Tuning a nanobody interface against an NlpC/P60 protein

The target was an NlpC/P60 domain-containing protein from Lactobacillaceae, possibly a single domain of the full protein.

Target sequence: MTASQRTAIVNAALKYAGQDIPYVWGRKTPAGFDCSGLAAWVFNDAGLSLPSYTVSEEAYVSTTDVKTPADVITTAQPGDLLFWGDHGSSWHVAIYIGNGQYVAAPAPGYNVRVENVTTGFMPAFVGSYNA

Starting nanobody: QVQLQESGGGLVQAGGSLRLSCAASGTDFKPDYMGWYRQAPGKERELVAGIYPPGPTFYADSVKSRFTISRDNAKNTVYLQMNSLKPEDTAVYYCAAENRGRGKYEYWGQGTQVTVSS

The two are predicted to dock like this:
């Protein structure tokens, strides 16, 4: 990805985090997102093709495993994806925006929001788009 | 094919406790977000509690501190411990699973009735 593409992804993610968009499982639009639908929509806004399910999204990225929040900070660049779960079996995805923070559609009852990378909810790997 | 079966509902007096169970068959639920929902007569279904695969939990404000969701991934089972029950907790309680990784797998149980008498 180019620096311009990374900036476009981060700006789009932050825009949606400010709009009180609810998490809705299976929804893939600004009327309501699930986690992978948010990622797909944001990447499509930037002109990058990304499917809307977390395991399918793994196929569009080069991955690097992480174990601590510090690993994420040293490994990820803004616009990278963060994945939860095992490779080939991920169950959550979010958009890294830098400084140990990401935008996610987290779960029913919550809106799209900025969250911090923490040891209590640790992503398993970083994905850099390469499709 | 995934199937969810709720159990543990029933009639209880206000202030009492019940423990609901939701057992999954047909596939492994370890990668799934699991939730408990309820629907009272004439009302829309509402979220009660949810749990991520590694354990972080969510609760509706109306049940916070009274209900506890937990999961046993080895048994493909999710639980809802309901304490200090109130008449307004009367509803059909549903378990649901969300398979976010592959998309098509939002599954619902058939529900279990919880009735809280005064």
């Amino acid at each position: 990805m180019t620096a311009s593409q990374r900036t476009a992804i981060v700006n789009a993610a932050l825009k949606y985090a400010g709009q009180d968009i609810p998490y809705v499982w299976g929804r893939k639009t600004p009327a309501g997102f699930d986690c992978s639908g948010l990622a797909a929509w944001v990447f499509n806004d930037a002109g990058l093709s990304l499917p809307s399910y977390t395991v399918s999204e793994e196929a569009y990225v080069s991955t690097t495993d992480v174990k601590t929040p510090a690993d994420v900070i040293t490994t990820a660049q803004p616009g990278d994806l963060l994945f939860w779960g095992d490779h080939g079996s991920s169950w959550h995805v979010a958009i890294y925006i830098g400084n140990g923070q990401y935008v996610a559609a987290p779960a029913p009852g919550y809106n799209v929001r900025v969250e911090n990378v923490t040891t209590g909810f640790m992503p398993a790997f970083v994905g850099s788009y390469n499709a | 094919q995934v199937q969810l079966q709720e159990s543990g509902g029933g009639l209880v007096q206000a202030g009492g406790s019940l423990r609901l169970s939701c057992a999954a068959s047909g596939t492994d639920f370890k990668p799934d977000y699991m939730g408990w929902y309820r629907q009272a007569p004439g009302k829309e279904r509402e979220l009660v509690a949810g749990i991520y695969p590694p354990g972080p939990t969510f609760y509706a404000d109306s049940v916070k501190s009274r209900f506890t969701i937990s999961r046993d991934n080895a048994k493909n089972t999710v639980y809802l411990q309901m304490n200090s029950l109130k008449p307004e907790d009367t509803a059909v309680y549903y378990c649901a699973a969300e398979n976010r990784g592959r998309g098509k797998y939002e599954y619902w149980g058939q529900g279990t009735q919880v009735t809280v008498s005064s």

The site was built largely from loops and was rich in aromatic residues, including Tyr23, Trp25, Tyr53, Trp91, Tyr110 and Phe121, alongside a stretch running from Pro106 to Pro108. Numbering is sequential along each chain and follows no antibody scheme.

Every structure and binding change here was computed, not measured, and reflects how a structure prediction model judged each variant's interface. Each trial made substitutions in the nanobody and compared the result with the parent sequence, the best design up to that point.

Trial 1 combined Y33R, F58L and R100A, and predicted affinity was lower. In the parent sequence, Tyr33 of CDR1 lay against target Ala107 and Pro108, and Phe58 of CDR2 against target Ala107 and Tyr110. Arg100 of CDR3 hydrogen-bonded to the target's Tyr23, His92 and Pro106 backbone. The variant could not be placed reliably, plausibly because it gave up two aromatic rings and alanine cannot make those bonds.

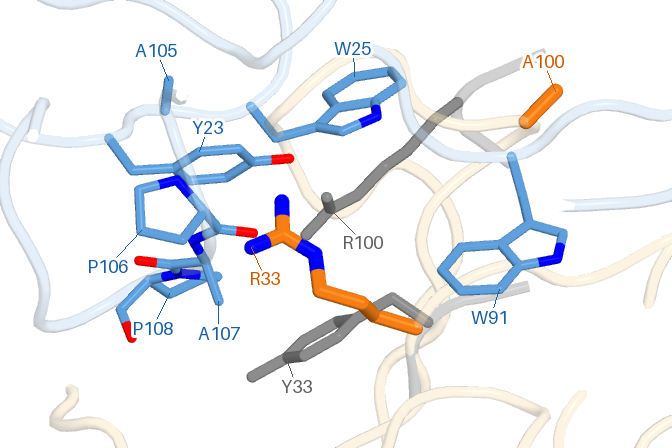
R100A and Y33R overlaid on the parent pose near target Tyr23, Trp91 and Pro108, with old side chains gray, new ones orange and target residues blue. The close-ups each come from a single predicted structure, whose polar contacts are dashed; some don't hold up in repeat predictions, and the text doesn't count them.

Trial 2 introduced P54L, F58Y and E106G, which lowered predicted affinity. The binder's Pro54 had rested on target Trp91, and its Glu106 on target Trp25. Glycine left no side chain for the latter contact, while Tyr58 added a hydroxyl to a ring that had faced target Ala107 and Tyr110. No dependable binding geometry emerged to separate these effects.

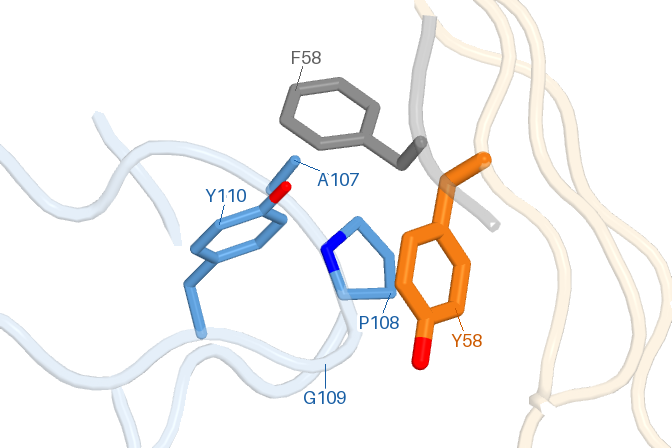
F58Y beside target Ala107, Pro108 and Tyr110.

With Y33T, R100K and R102L in trial 3, predicted affinity was lower. Lysine kept the charge at binder position 100 but lacked the broad guanidinium group that lets arginine bond to several partners. Threonine offered less surface than Tyr33, and leucine could not repeat Arg102's hydrogen bond to the target's Gly88 backbone. Any of these could have contributed to the uncertain placement.

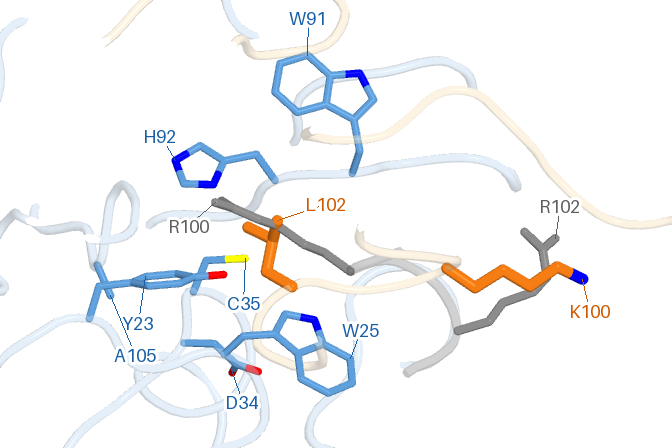
R100K and R102L overlaid on the parent pose near target Tyr23, Trp91 and His92.

Trial 4 made G101S, G103S and K104L in CDR3, and predicted affinity fell. The binder's Gly101 had shared a backbone hydrogen bond with target Val55, whereas Gly103 and Lys104 only grazed the target near Trp25. Replacing two glycines may have restricted the loop's shape, but the model found no convincing arrangement in which to check this.

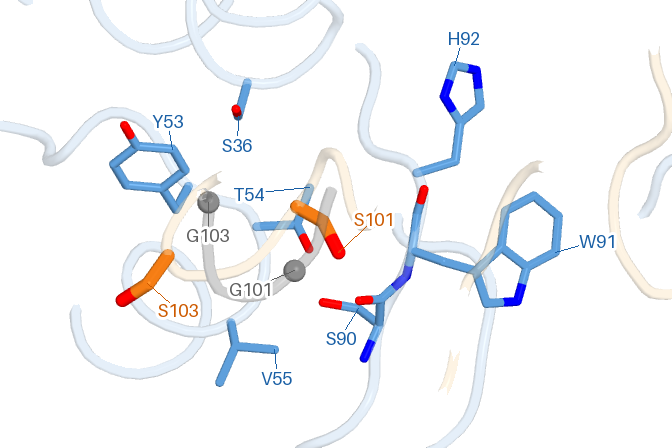
G101S and G103S overlaid on the parent pose near target Tyr53, Val55 and Trp91.

In trial 5, P31W, E98L and G101W gave a lower predicted affinity. The binder's Pro31 had no lasting contact to lose, but Glu98 had hydrogen-bonded to target Tyr23, which leucine cannot do. Tryptophan at position 101 also put great bulk where the loop ran close to target Val55. The complex was poorly defined, so crowding remained only a possibility.

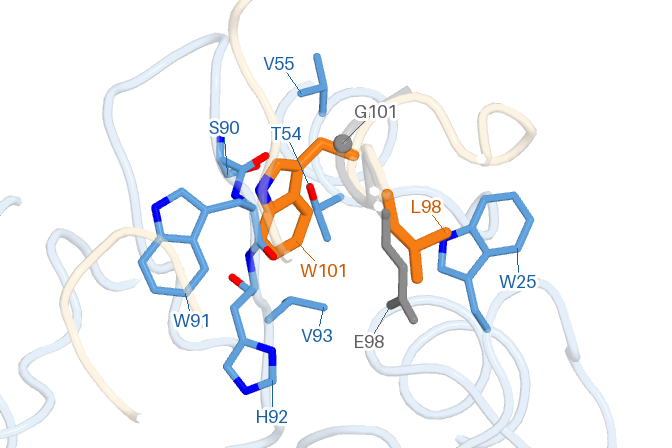
E98L and G101W overlaid on the parent pose near target Trp25, Val55 and Trp91.

Trial 6 brought together P31L, G101S and Y105S, and predicted affinity was much higher. Where Gly101 had bonded to target Val55, Ser101 made a backbone hydrogen bond to target Tyr53 and nestled against Ser89 and Trp91. Leu31 still had no stable contact, and Ser105, like the tyrosine before it, only brushed target Trp25.

Contacts also shifted elsewhere. The binder's framework joined in, with Tyr37 touching target Pro108 and bonding to its backbone, and Leu47 meeting target Tyr110. Arg100 stopped leaning on target Tyr23 and Cys35 but kept its hydrogen bonds, while Arg102 lost its bond to target Gly88. This suggested a resettled interface that no single substitution could be credited with, especially as G101S had also featured in trial 4. The variant became the parent sequence.

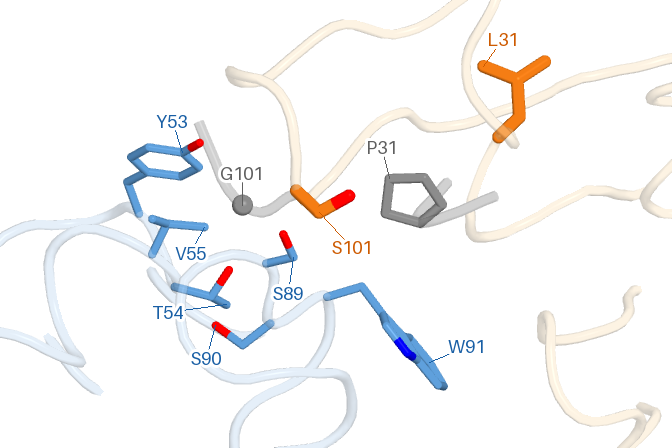
G101S and P31L with target Tyr53, Val55, Ser89 and Trp91.

Trial 7 applied Y33V, P54Y and R100V, and predicted affinity was far lower. Arg100 now sat against target Trp25 and Trp91 within a web of hydrogen bonds to Tyr23, Thr54, Trp91, His92 and Pro106. Valine has neither its reach nor its polar tip. The variant, which had no reliable pose, also lost the Tyr33 ring and put a larger residue where Pro54 had met target Trp91.

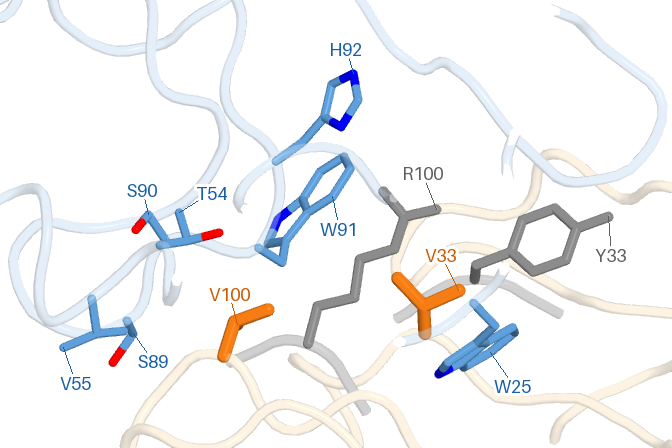
R100V and Y33V near target Trp25, Thr54, Trp91 and His92.

For Y52W, E98V and R102I in trial 8, predicted affinity was much lower. The binder's Tyr52 had contacted target Trp91 and Phe121 while bonding to the Pro106 backbone, a fit that the larger tryptophan might not reproduce. Valine removed Glu98's bond to target Tyr23. Arg102 had been marginal, making the other two likelier causes, although the model could not settle on a placement.

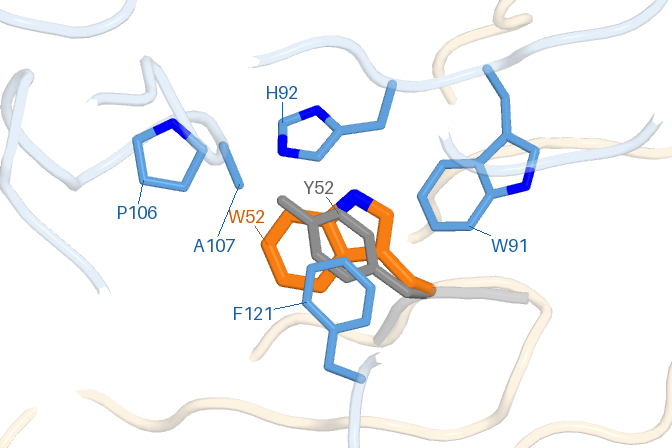
Y52W overlaid on the parent pose near target Trp91, Pro106 and Phe121.

Trial 9 tested P54N, P56Y and N99K, and predicted affinity dropped steeply. In CDR2, Asn54 kept the contact with target Trp91, and Tyr56 extended the proline's contact with target Phe121 to Gly120. The losses lay in CDR3. Lys99 gave up Asn99's faint touch on target Trp25, Arg100 lost its contact with Trp25 and its bond to target Thr54, and Ser101 lost its bond to target Tyr53. The lysine may have displaced its neighbors.

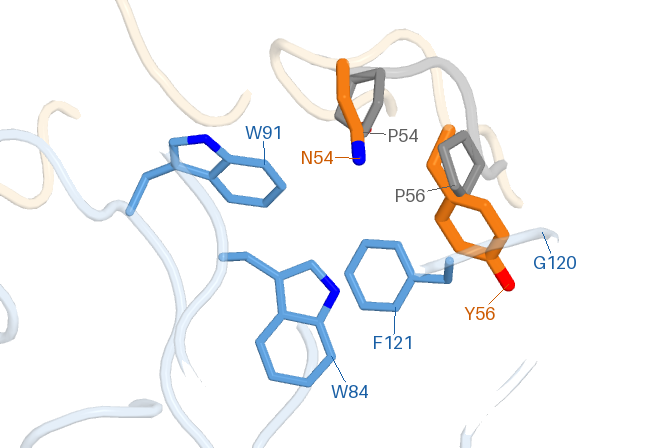
P54N and P56Y beside target Trp91, Gly120 and Phe121.

Trial 10 consisted of D32S, P54A and S105G, with a much lower predicted affinity. Ala54 still reached target Trp91, but Ser32 lost the contact Asp32 had made there, and Gly105 remained peripheral. In the framework, Tyr37 let go of target Pro108, and Leu47 moved from target Tyr110 to Pro108. Ser101 bonded to target Val55, as the original glycine had, suggesting a partial slide back toward the starting arrangement.

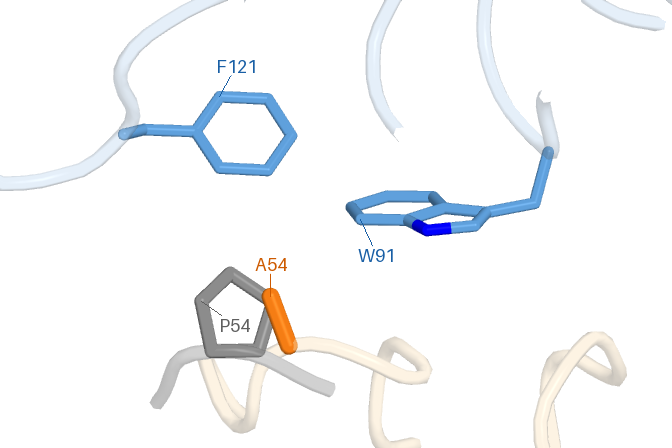
P54A beside target Trp91 and Phe121.

After Y33W, R100W and K104Q in trial 11, predicted affinity was far lower. In this parent sequence, Lys104 lay along target Trp25 and Tyr53, formed a salt bridge with Asp34, and hydrogen-bonded to Ser36 and the Ser52 backbone. Neutral glutamine could not keep the salt bridge, and tryptophan could not supply Arg100's many bonds. Trp33 also enlarged the ring facing target Pro108. The binder's position became uncertain.

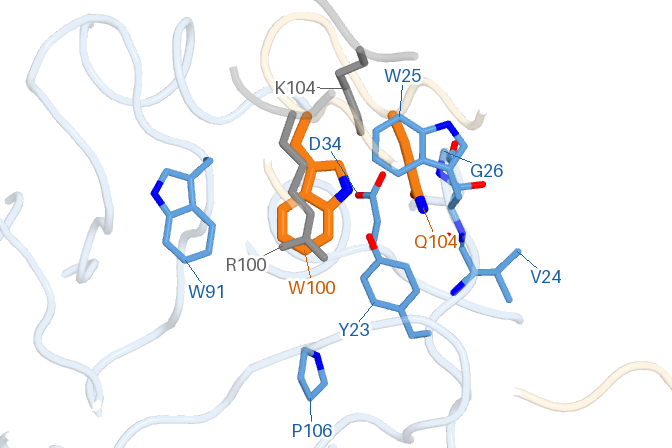
R100W and K104Q overlaid on the parent pose near target Tyr23, Trp25, Asp34 and Trp91.

Trial 12 joined P54N, P56Y and F58M, and predicted affinity was higher. Asn54 again met target Trp91, and Tyr56 covered Gly120 and Phe121, offering a broader surface than proline. Flexible Met58 kept the phenylalanine's contact with target Tyr110 but not with Pro106. In CDR3, the only loss was Ser101's contact with target Trp91.

This variant differed from trial 9 only in having Met58 and retaining Asn99. Either Lys99 had been harmful, Met58 was helpful, or both. The three substitutions were carried forward into the parent sequence.

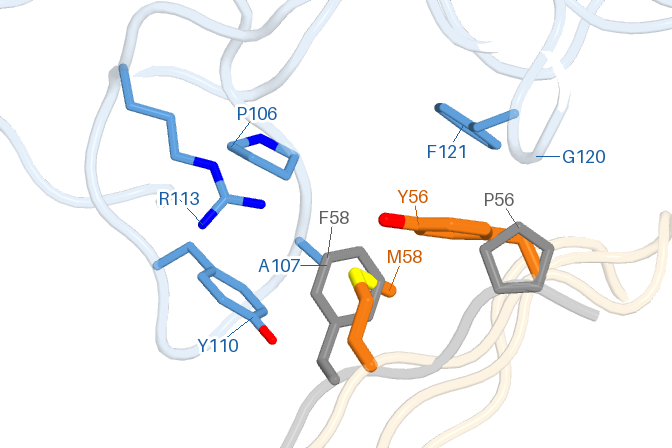
F58M and P56Y beside target Pro106, Tyr110, Gly120 and Phe121.

Trial 13 made P53Q, Y56L and G103I, and predicted affinity was much lower. The binder's Pro53 had rested on target Trp91, and leucine offered less surface than Tyr56 to target Gly120 and Phe121. Gly103 had made a backbone hydrogen bond to target Tyr53, a close approach that branched isoleucine might obstruct. No trustworthy complex was obtained to distinguish these explanations.

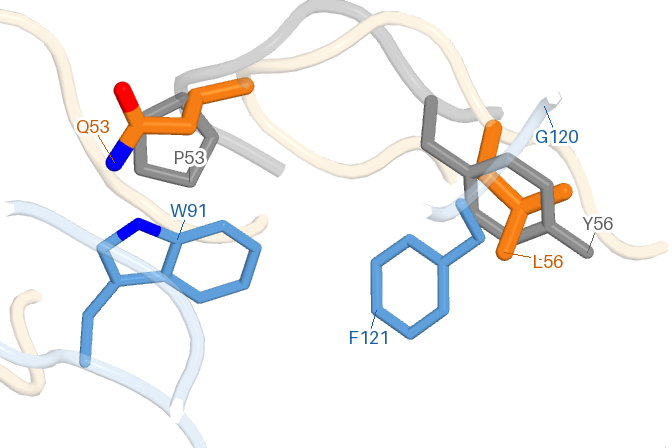
Y56L and P53Q near target Trp91, Gly120 and Phe121.

With Y52F, Y56D and S105Y, trial 14 showed a far lower predicted affinity. Phe52 lacked the hydroxyl needed for Tyr52's bond to the target's Pro106 backbone. Asp56 brought a charge to the nonpolar surface of target Phe121, and Tyr105 reversed one substitution from trial 6. All three were plausible contributors, and the binding mode was unresolved.

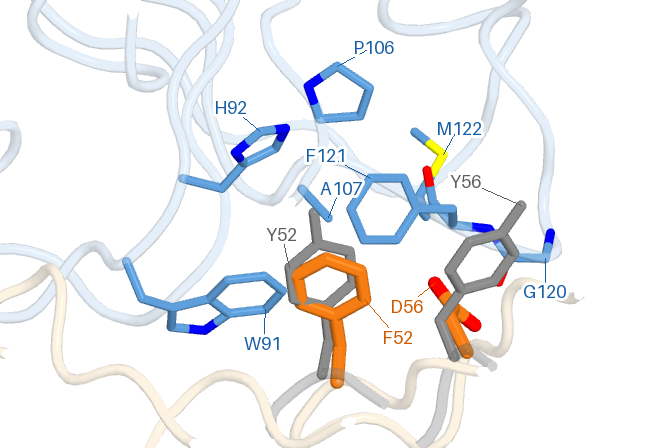
Y52F and Y56D near target Trp91, Pro106 and Phe121.

In trial 15, N99M, S101G and E106D left predicted affinity much lower. Glycine removed the serine side chain that had touched target Ser89, and aspartate shortened the binder residue lying on target Trp25. Asn99 had only skimmed Trp25. These modest contacts did not readily explain why the model could no longer place the binder, though CDR3 may have changed shape.

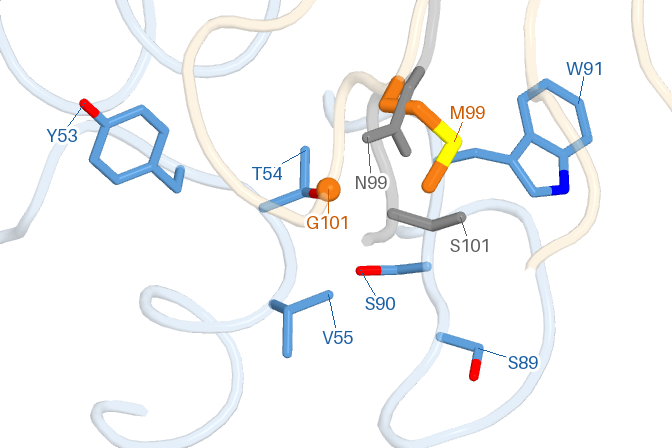
S101G and N99M near target Tyr53, Ser89 and Trp91.

Trial 16 combined Y52T, Y56V and K104L, and predicted affinity was far lower. Threonine and valine were probably too short to replace the two binder tyrosines on target Trp91 and Phe121. Leucine could imitate the hydrocarbon stem of Lys104 but not its salt bridge to target Asp34 or its hydrogen bonds. The variant had no well-defined pose.

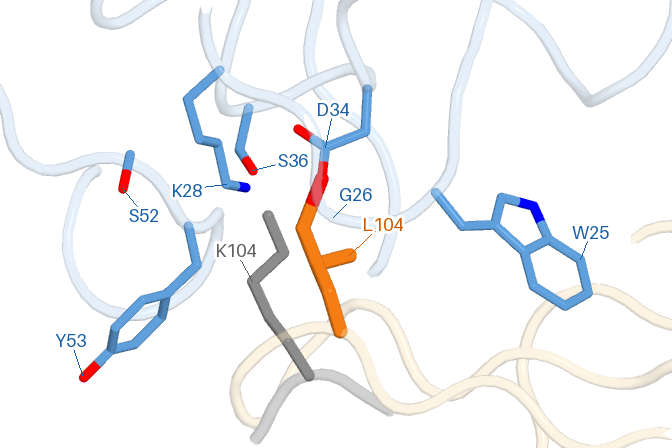
K104L near target Trp25, Asp34, Ser36 and Tyr53.

The best design overall came from trial 12 and carried P31L, P54N, P56Y, F58M, G101S and Y105S. Its predicted affinity was much higher than that of the starting nanobody, and its interface was modelled with confidence.

Final nanobody: QVQLQESGGGLVQAGGSLRLSCAASGTDFKLDYMGWYRQAPGKERELVAGIYPNGYTMYADSVKSRFTISRDNAKNTVYLQMNSLKPEDTAVYYCAAENRSRGKSEYWGQGTQVTVSS

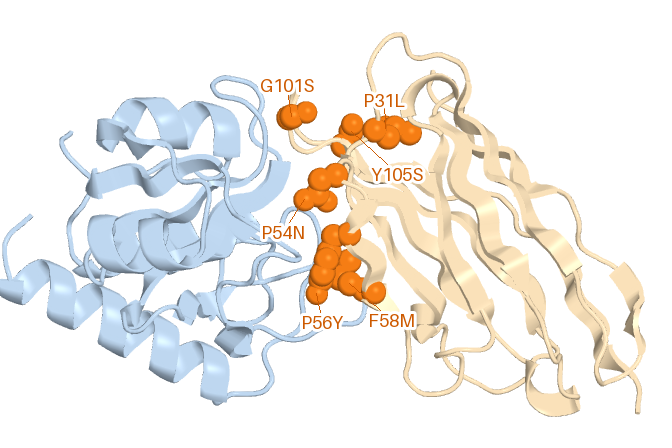
The whole final complex, with the target pale blue, the binder pale orange and side chains that differ from the start as orange spheres.

Because substitutions always came in groups, the preferences at individual positions are inferences. In CDR3, the predictions favored long, charged side chains that could lie along aromatic rings and end in polar bonds: Glu98 for target Tyr23, Arg100 for Tyr23 and His92, and Lys104 for Asp34. Small residues at binder positions 101 and 103 suited the backbone's approach to target Tyr53, while Glu106 rested on target Trp25.

Elsewhere, the predictions favored tyrosines at binder positions 33 and 37 against target Pro108, at 52 between Trp91 and Phe121, and at 56 over Gly120 and Phe121. Binder Met58 and Leu47 gave target Tyr110 nonpolar partners, and the compact Asp32, Pro53 and Asn54 bordered target Trp91. The changes to avoid, by these predictions, were replacing the binder's Arg100 or Tyr52 even with similar residues, neutralizing Glu98 or Lys104, shrinking the contact tyrosines, and adding bulk at positions 101 or 103.